# Nanobody variants against a Micromonospora anti-sigma factor

Target, an anti-sigma factor from Micromonospora (possibly a single domain): MIGTAAVLRDGTPAEPTVLASAPLAAYGSTPPTARGDARVLGSGELHLHVTNLPAVPGYYEVWLINPQNMEMFSVGVLGDGSDVLLPLPPNVDLGQYSVVDVSAEEFDNNTAHSGDSLLRGSLTG

Starting binder, a 120-residue nanobody (VHH): QVQLVETGGGLVQAGGSLRLSCAASGNISSIVIMGWFRQAPGKQRELVAAITSRGRTNYADSVKGRFTISRDNTKGSVYLQMNSLKPEDTAVYYCAALSYSDGSGAFMYWGRGTQVTVSS

This is the structural model for those sequences.
């Protein structure tokens, strides 16, 4: 148990407060070198950093999942970079929607969650 | 909303070339990926080529080295240069765009398609 923590400024502009964070690990059959880190900022944004995601012909989508009932909603797409800031809905309950998921989605006529999760992790804060 | 209109299809001899164009209109700033799909009679629609707003491309293995996708972000246009055409490239070619917006999520838009016929 850590009784006292020193918080160092990490060089993020505008002194953002981190309200919750999740390390993201490879999920399912995703190569184990794939990983990421998600941080919920006081600005109301989710900062997502990813490395070694397998190339996909479609796109990557980011979700928040309620692990109690598997309700979920999309928070955005991950473009070509390794970092993205995704605005969160106002009043999102991160105690309920506590799982961050990055999926491989096909460039096709089906935009629902594919079931093909690449990275997943739980927010703590 | 996004509307997509394809042009440039037609009949061509094997070994020939065609250039397809797709013009997007409406909320083009929300488009994340554009690309081309094709559907031959009796087959499922398949991805041919895609290009992201930052220019990253992806191609089906069957067309690599022969087809080139390009994009003009300012006009919301995407192009498919098809070289060394084969009879098996005969299909209806559809332009497609993935759009994303806050609160609405991802949506896929489709053109009506343009016929490409490659005679042997």
């Amino acid at each position: 148990m850590i009784g006292t923590a020193a918080v160092l400024r990490d060089g993020t502009p505008a002194e953002p407060t981190v309200l919750a964070s999740a390390p993201l690990a490879a999920y399912g059959s995703t190569p184990p070198t794939a990983r990421g880190d998600a941080r919920v900022l006081g600005s109301g944004e989710l900062h997502l950093h990813v490395t070694n995601l397998p190339a996909v012909p479609g796109y990557y989508e980011v979700w928040l999942i309620n692990p109690q009932n598997m309700e979920m909603f999309s928070v955005g797409v991950l473009g070509d970079g390794s970092d993205v800031l995704l605005p969160l809905p106002p009043n999102v309950d991160l105690g309920q929607y506590s799982v961050v998921d990055v999926s491989a989605e096909e460039f096709d006529n089906n935009t629902a969650h594919s079931g093909d999760s690449l990275l997943r992790g739980s927010l703590t804060g | 909303q996004v509307q997509l209109v394809e042009t440039g299809g037609g009949l061509v001899q094997a070994g020939g070339s065609l250039r397809l164009s797709c013009a997007a209109s409406g909320n083009i700033s929300s488009i994340v990926i554009m690309g081309w799909f094709r559907q031959a009679p009796g087959k499922q629609r398949e991805l041919v080529a895609a290009i992201t707003s930052r220019g990253r491309t992806n191609y089906a293995d069957s067309v690599k080295g022969r087809f080139t996708i390009s994009r003009d972000n300012t006009k919301g246009s995407v192009y498919l240069q098809m070289n060394s055409l084969k009879p098996e490239d005969t299909a209806v070619y559809y332009c497609a765009a993935l759009s994303y917006s806050d609160g609405s999520g991802a949506f896929m838009y489709w053109g009506r398609g343009t016929q490409v016929t490659v005679s042997s």

The target site spans strand residues Tyr59, Glu61, Ser74 to Leu78, Leu86 and Pro87, and loop residues Ala55 to Gly58, Gly79, Asp80, Leu88, Pro89 and Phe107 to Asn109. Numbering is sequential along each chain.

All structures and effects here are computed, and none is confirmed by experiment. Each variant is built on and compared with the baseline, the best design so far. The first baseline is the starting nanobody, which has no reliable placement on the target.

## 1. Gly35 to Ser and Asp102 to Leu

The variant with Gly35 to Ser in CDR1 and Asp102 to Leu in CDR3 shows essentially unchanged predicted binding. Ser35 makes no persistent target contact, while Leu102 rests against target Pro89. This nonpolar pairing is chemically reasonable, but the mutations bring no net gain and neither is kept.

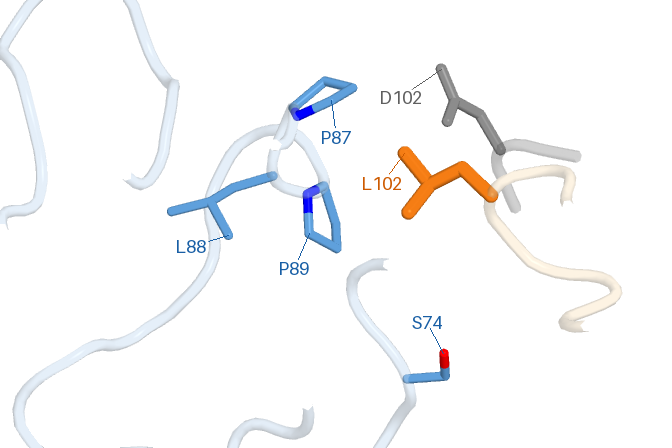
Asp102 to Leu near target Pro87, Leu88 and Pro89, with the old side chain gray, the new one orange and target residues blue. Here and below, any dashes link polar atoms that lie close in one sampled model; the text goes by what most predictions agree on, which may be fewer bonds.

## 2. Tyr100 to Leu

If Tyr100 in CDR3 is changed to Leu, the binder is expected to bind worse. Leucine retains hydrophobic bulk but lacks the ring and hydroxyl. Neither design docks reliably, so no particular contact explains the decline. Tyr100 stays.

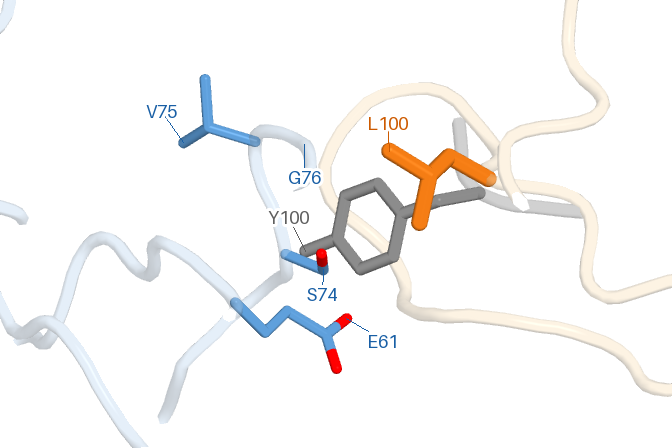
Tyr100 to Leu near target Glu61, Ser74, Val75 and Gly76, with the old binder superposed on the new pose.

## 3. Tyr100 to Ser

Against the baseline, Tyr100 to Ser is predicted to give a poorer binder. Serine offers a hydroxyl on a much shorter side chain. The placement again remains uncertain, leaving the cause unresolved, and the starting design is retained.

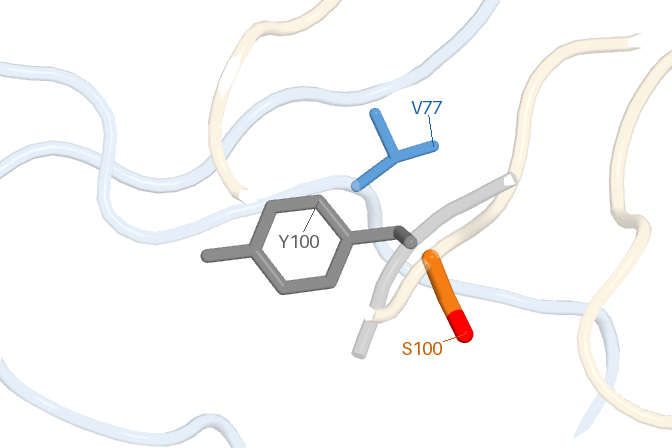
Tyr100 to Ser near target Val77, with the old binder superposed on the new pose.

## 4. Arg54 to Gly

For the Arg54 to Gly variant, in CDR2, the computed strength of binding grows. The binder now adopts a defined pose, with Gly54 just grazing target Asp80. So light a contact hardly explains the gain. Removing the long side chain, or freeing the backbone, may let CDR2 settle against the target loop. This variant becomes the baseline.

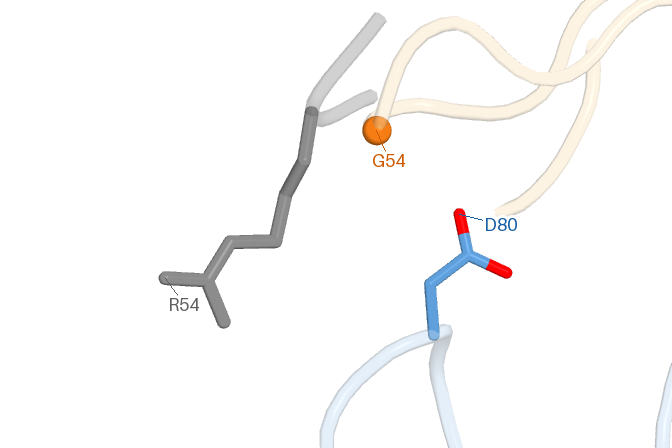
Arg54 to Gly beside target Asp80.

## 5. Asn58 to Asp and Leu98 to Met

Modelling Asn58 to Asp in CDR2 with Leu98 to Met in CDR3 gives severely impaired binding. In the baseline, Asn58 lies against target Pro57, and Leu98 against target Tyr59 and Phe107. The variant loses its defined pose. A negative charge may suit the proline surface poorly, or flexible methionine may fit the aromatic pair less well. The effects cannot be separated, and both mutations are dropped.

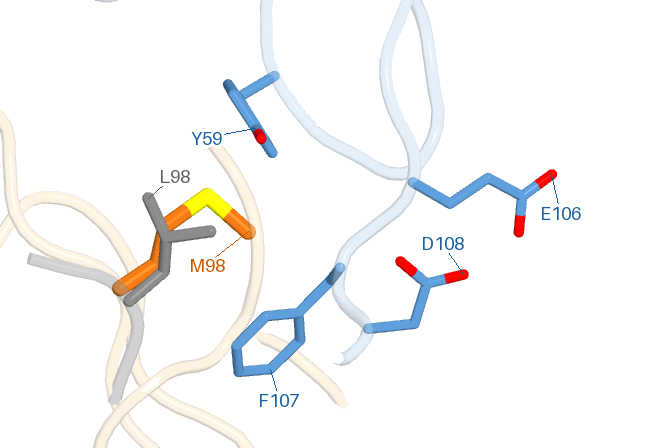
Leu98 to Met near target Tyr59, Phe107 and Asp108, with the variant superposed on the earlier design's pose.

## 6. Leu98 to Val, Tyr100 to Ser and Phe107 to Glu

In silico, affinity improves greatly over the baseline with Leu98 to Val, Tyr100 to Ser and Phe107 to Glu, all in CDR3. Val98 keeps the packing on target Tyr59 and Phe107. Tyr100 lay along target Val75 to Val77, hydrogen bonding to Ser74 and the Gly76 backbone, whereas Ser100 bonds to the backbone of target Val77. Binder position 107 has no lasting target contact as either residue.

Elsewhere, binder Val32 gains packing on target Leu78 and Gly79, and binder Phe37 on target Asp108. Binder Arg56 loses its bond to the target Gly58 backbone, and binder Met108 and Trp110 lose packing and a hydrogen bond, respectively, with target Asn109.

The smaller side chains at 98 and 100 may let the binder reseat, although no single mutation can be credited. Ser100 was unfavorable alone in variant 3, so its effect appears to depend on context. All three mutations are carried forward.

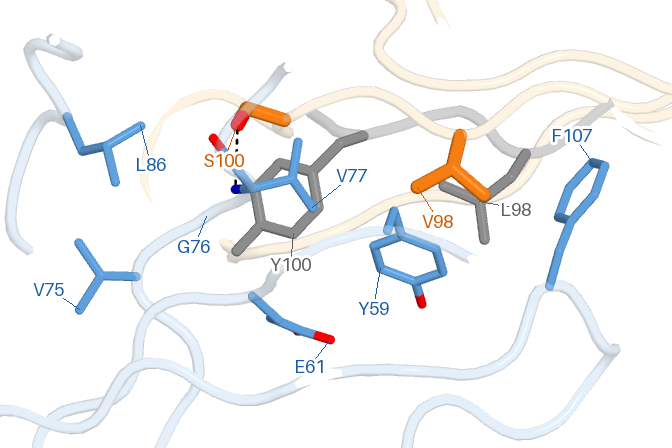
Tyr100 to Ser and Leu98 to Val near target Tyr59, Val75, Gly76, Val77 and Phe107.

## 7. Asn58 to Phe and Gly103 to Ser

The variant combining Asn58 to Phe in CDR2 with Gly103 to Ser in CDR3 shows better predicted binding. Asn58 touched only target Pro57, while the larger ring of Phe58 covers both Val56 and Pro57, a good nonpolar match. Gly103 brushed target Pro87 and Pro89, and Ser103 has no stable contact. Its neighbor Ser104, however, gains hydrogen bonds to the backbone of target Val75 and Pro87 and packs against Pro89. Both mutations enter the baseline.

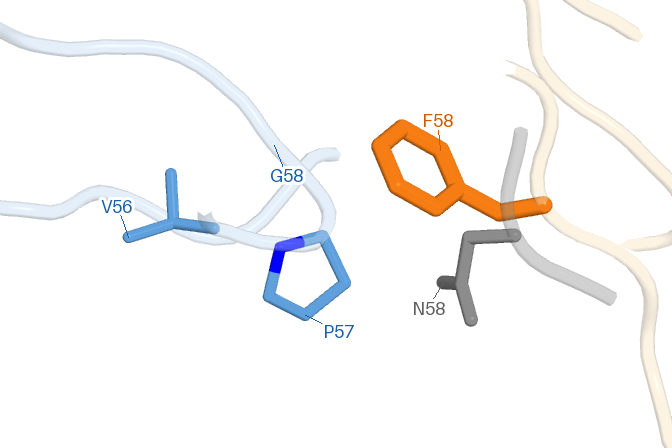
Asn58 to Phe beside target Val56, Pro57 and Gly58.

## 8. Ser103 to Gly

If Ser103 reverts to Gly, the binder is expected to bind worse. Gly103 again brushes target Pro87 and Pro89, but binder Ser104 loses both hydrogen bonds and its packing on Pro89. This reversion isolates the contribution of Ser103. Being less flexible than glycine, it probably holds CDR3 in a shape that presents Ser104 to the target. Ser103 stays.

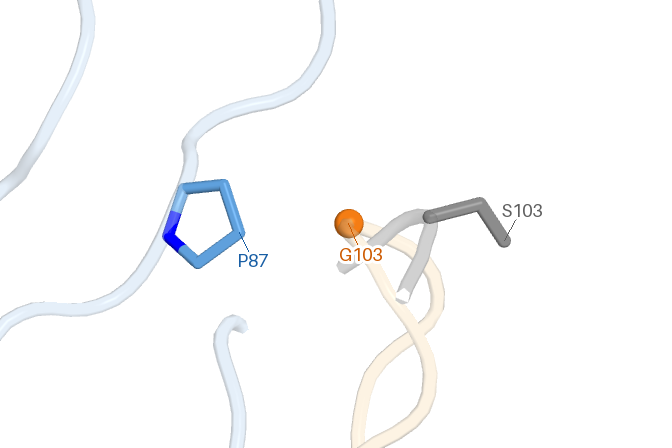
Ser103 to Gly near target Pro87.

## 9. Gly35 to Thr

Against the baseline, Gly35 to Thr in CDR1 is predicted to give a much poorer binder. Gly35 lies at the edge of contact with target Phe107, and with threonine the binder no longer docks reliably. The branched side chain may take space that the target ring needs. The smaller serine showed no net cost in variant 1, though with a second mutation and against a baseline lacking a defined pose. Gly35 is retained.

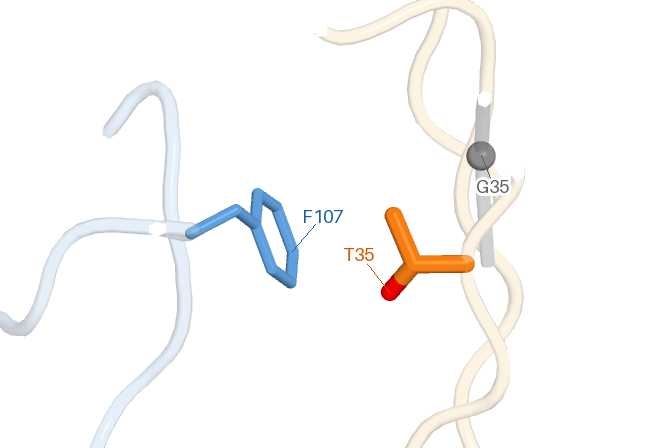
Gly35 to Thr beside target Phe107.

## 10. Val32 to Thr and Ala50 to Ile

With Val32 to Thr in CDR1 and Ala50 to Ile in CDR2, the computed strength of binding shrinks sharply. Val32 nestles among target Tyr59, Val77, Leu78 and Gly79, and Ala50 meets target Phe107. The variant has no dependable pose. Threonine would put a hydroxyl into a largely nonpolar patch, and isoleucine could crowd the target ring. Either may be responsible, and neither is kept.

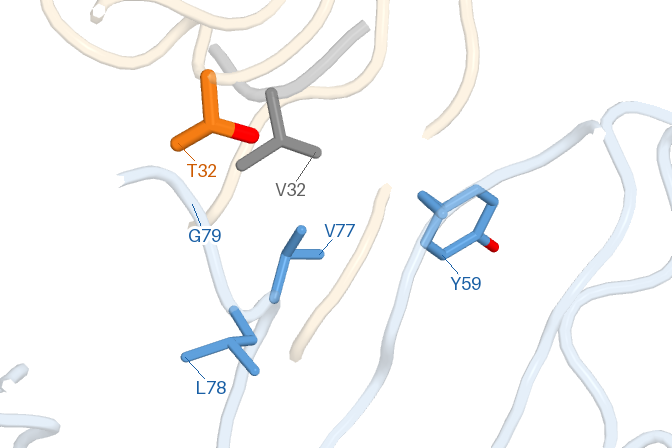
Val32 to Thr among target Tyr59, Val77, Leu78 and Gly79.

## 11. Phe58 to Met and Ser104 to Leu

Modelling Phe58 to Met in CDR2 with Ser104 to Leu in CDR3 gives impaired binding. Met58 keeps target Pro57 but no longer reaches Val56. Leu104 packs against target Phe73 and Pro89, but has no hydroxyl, and the bonds to the Val75 and Pro87 backbone disappear. The added nonpolar contact apparently fails to offset these combined losses. The baseline is unchanged.

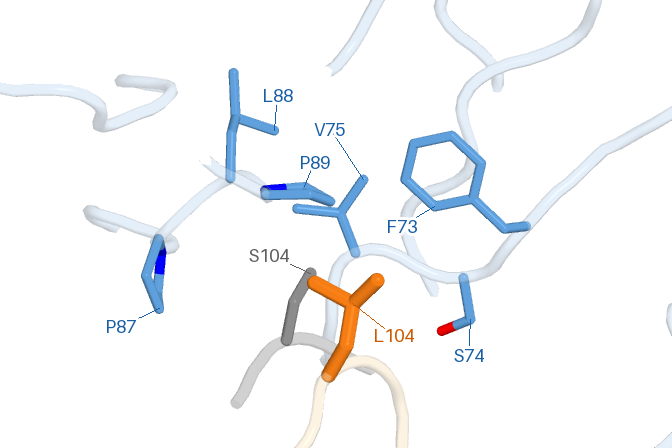
Ser104 to Leu near target Phe73, Val75, Pro87 and Pro89.

## 12. Thr52 to Ile and Arg56 to Met

In silico, affinity declines steeply with Thr52 to Ile and Arg56 to Met, both in CDR2. In the baseline, Thr52 hydrogen bonds to target Asp80 and Arg56 forms a salt bridge with it. Arg56 also packs on target Ala55 and bonds to the Val56 backbone. The variant cannot be placed with confidence, plausibly because two nonpolar replacements deprive the carboxylate of its side-chain partners. Both are discarded.

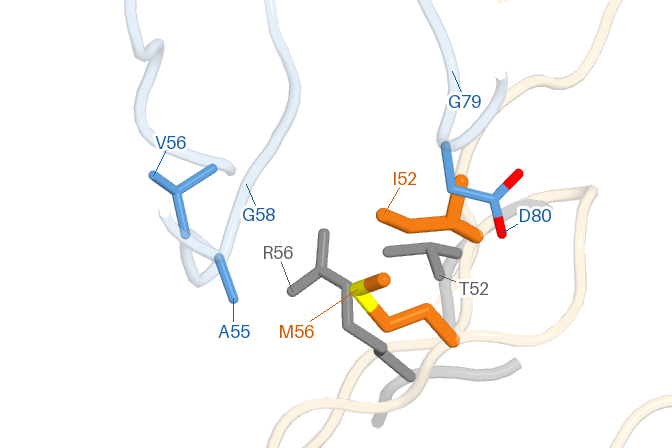
Thr52 to Ile and Arg56 to Met near target Ala55, Val56 and Asp80.

## 13. Ser100 to Phe and Ser101 to Val

The variant with Ser100 to Phe and Ser101 to Val, both in CDR3, shows far poorer predicted binding. Phe100 packs along target Val75 to Val77 but gives up the hydrogen bond to the Val77 backbone. Ser101 lightly touched target Pro87, while Val101 has no consistent contact. Binder Ala106 gains packing and a backbone hydrogen bond with target Thr111, but binder Val32 loses target Tyr59, Leu78 and Gly79.

This partly reverses the changes in variant 6, suggesting that a ring at position 100 holds CDR1 off the target in this pose. Val101 may also contribute. Neither mutation is kept.

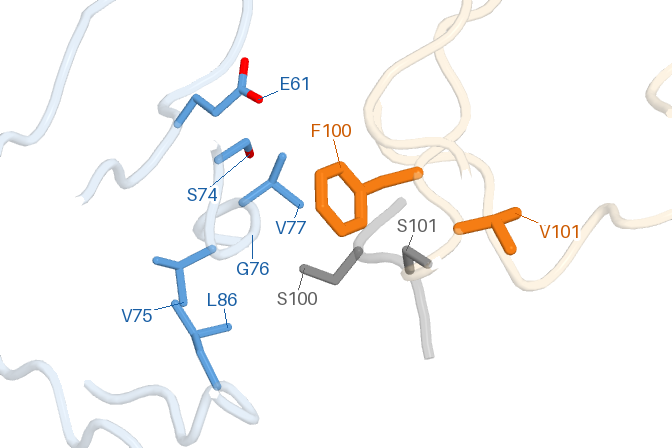
Ser100 to Phe and Ser101 to Val near target Val75, Gly76, Val77 and Leu86.

## 14. Phe58 to Ala

If Phe58 in CDR2 is trimmed to Ala, the binder is expected to bind worse. Where the ring covered target Val56 and Pro57, the methyl group scarcely reaches Pro57. This single mutation supports a contribution from the ring, probably through burial of nonpolar surface. Phe58 stays.

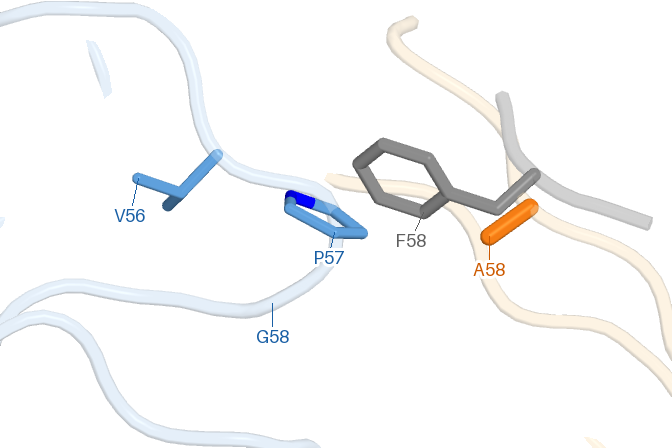
Phe58 to Ala beside target Val56, Pro57 and Gly58.

## 15. Phe58 to Asn, Ala106 to Pro and Met108 to Lys

Against the baseline, Phe58 to Asn in CDR2, with Ala106 to Pro and Met108 to Lys in CDR3, is predicted to give a much poorer binder. In the baseline, Phe58 covers target Val56 and Pro57, Ala106 skims target Glu61, Ser74, Gly76 and Val77, and Met108 packs against target Phe107 to Asn109. The variant lacks a defined pose.

Asn58 was compatible with docking earlier, so it is unlikely to be the sole cause. Proline may distort CDR3, and lysine would bring charge against the target's aromatic ring. None of the three is kept.

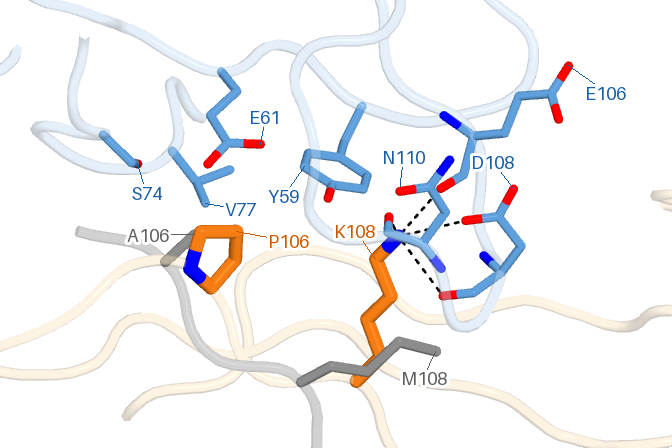
Ala106 to Pro and Met108 to Lys near target Glu61, Ser74, Val77 and Asp108.

## 16. Ile33 to His and Val98 to Lys

With Ile33 to His in CDR1 and Val98 to Lys in CDR3, the computed strength of binding falls steeply. Both original residues pack against target Tyr59 and Phe107, and Ile33 also meets target Gly58. No reliable pose remains. Burying a polar ring and a charged amine against this aromatic pair is probably costly, though their separate effects are unknown. Both are dropped.

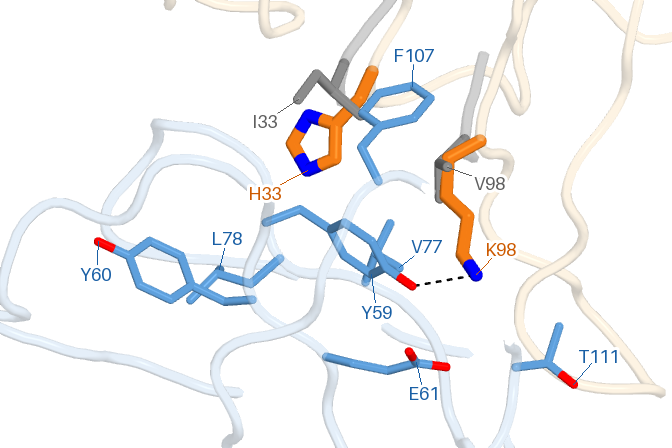
Ile33 to His and Val98 to Lys near target Tyr59, Val77 and Phe107.

## Final design

Variant 7 is the best design overall, with a confidently modelled interface and far better predicted binding than the start. It carries Arg54 to Gly, Asn58 to Phe, Leu98 to Val, Tyr100 to Ser, Gly103 to Ser and Phe107 to Glu.

Final sequence: QVQLVETGGGLVQAGGSLRLSCAASGNISSIVIMGWFRQAPGKQRELVAAITSGGRTFYADSVKGRFTISRDNTKGSVYLQMNSLKPEDTAVYYCAAVSSSDSSGAEMYWGRGTQVTVSS

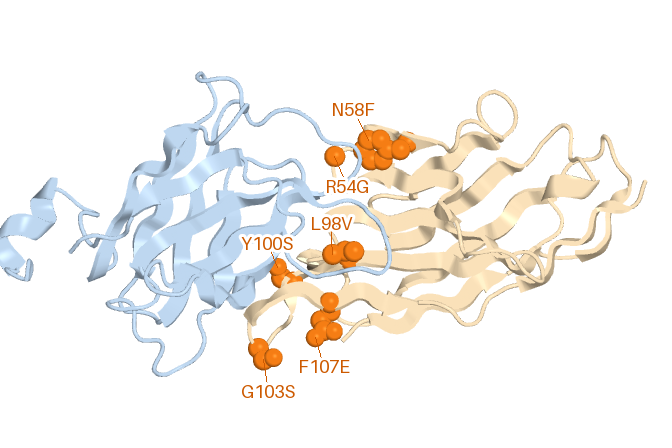
The whole final complex, with the target pale blue, the binder pale orange and side chains that differ from the start as orange spheres.

## What the target wants from a binder

The predictions favor a close nonpolar fit around target Tyr59 and Phe107. Binder Ile33 and Val98 meet both rings, and Val32 links Tyr59 to the stretch from Val77 to Gly79. Binder Phe37, Leu47, Ala50, Ala96 and Met108 further enclose target Phe107, with Gly35 apparently leaving it room. A second nonpolar patch, target Val56 and Pro57, favors an aromatic ring at binder position 58.

Polar groups are favored around this core. Target Asp80 pairs with binder Thr52, Arg56 and the backbone of Gly54. The target's exposed strand backbone takes hydrogen bonds from binder Ser100, Ser104 and Gly105, with Ser103 apparently supporting the loop without a steady contact of its own.

The predictions argue against added bulk at binder positions 35 and 50, polar or charged groups in the nonpolar core, and hydrophobic replacements for the hydrogen-bonding residues of CDR2 and CDR3. Most of these cautions come from combined mutations, so they apply more firmly to regions than to individual residues.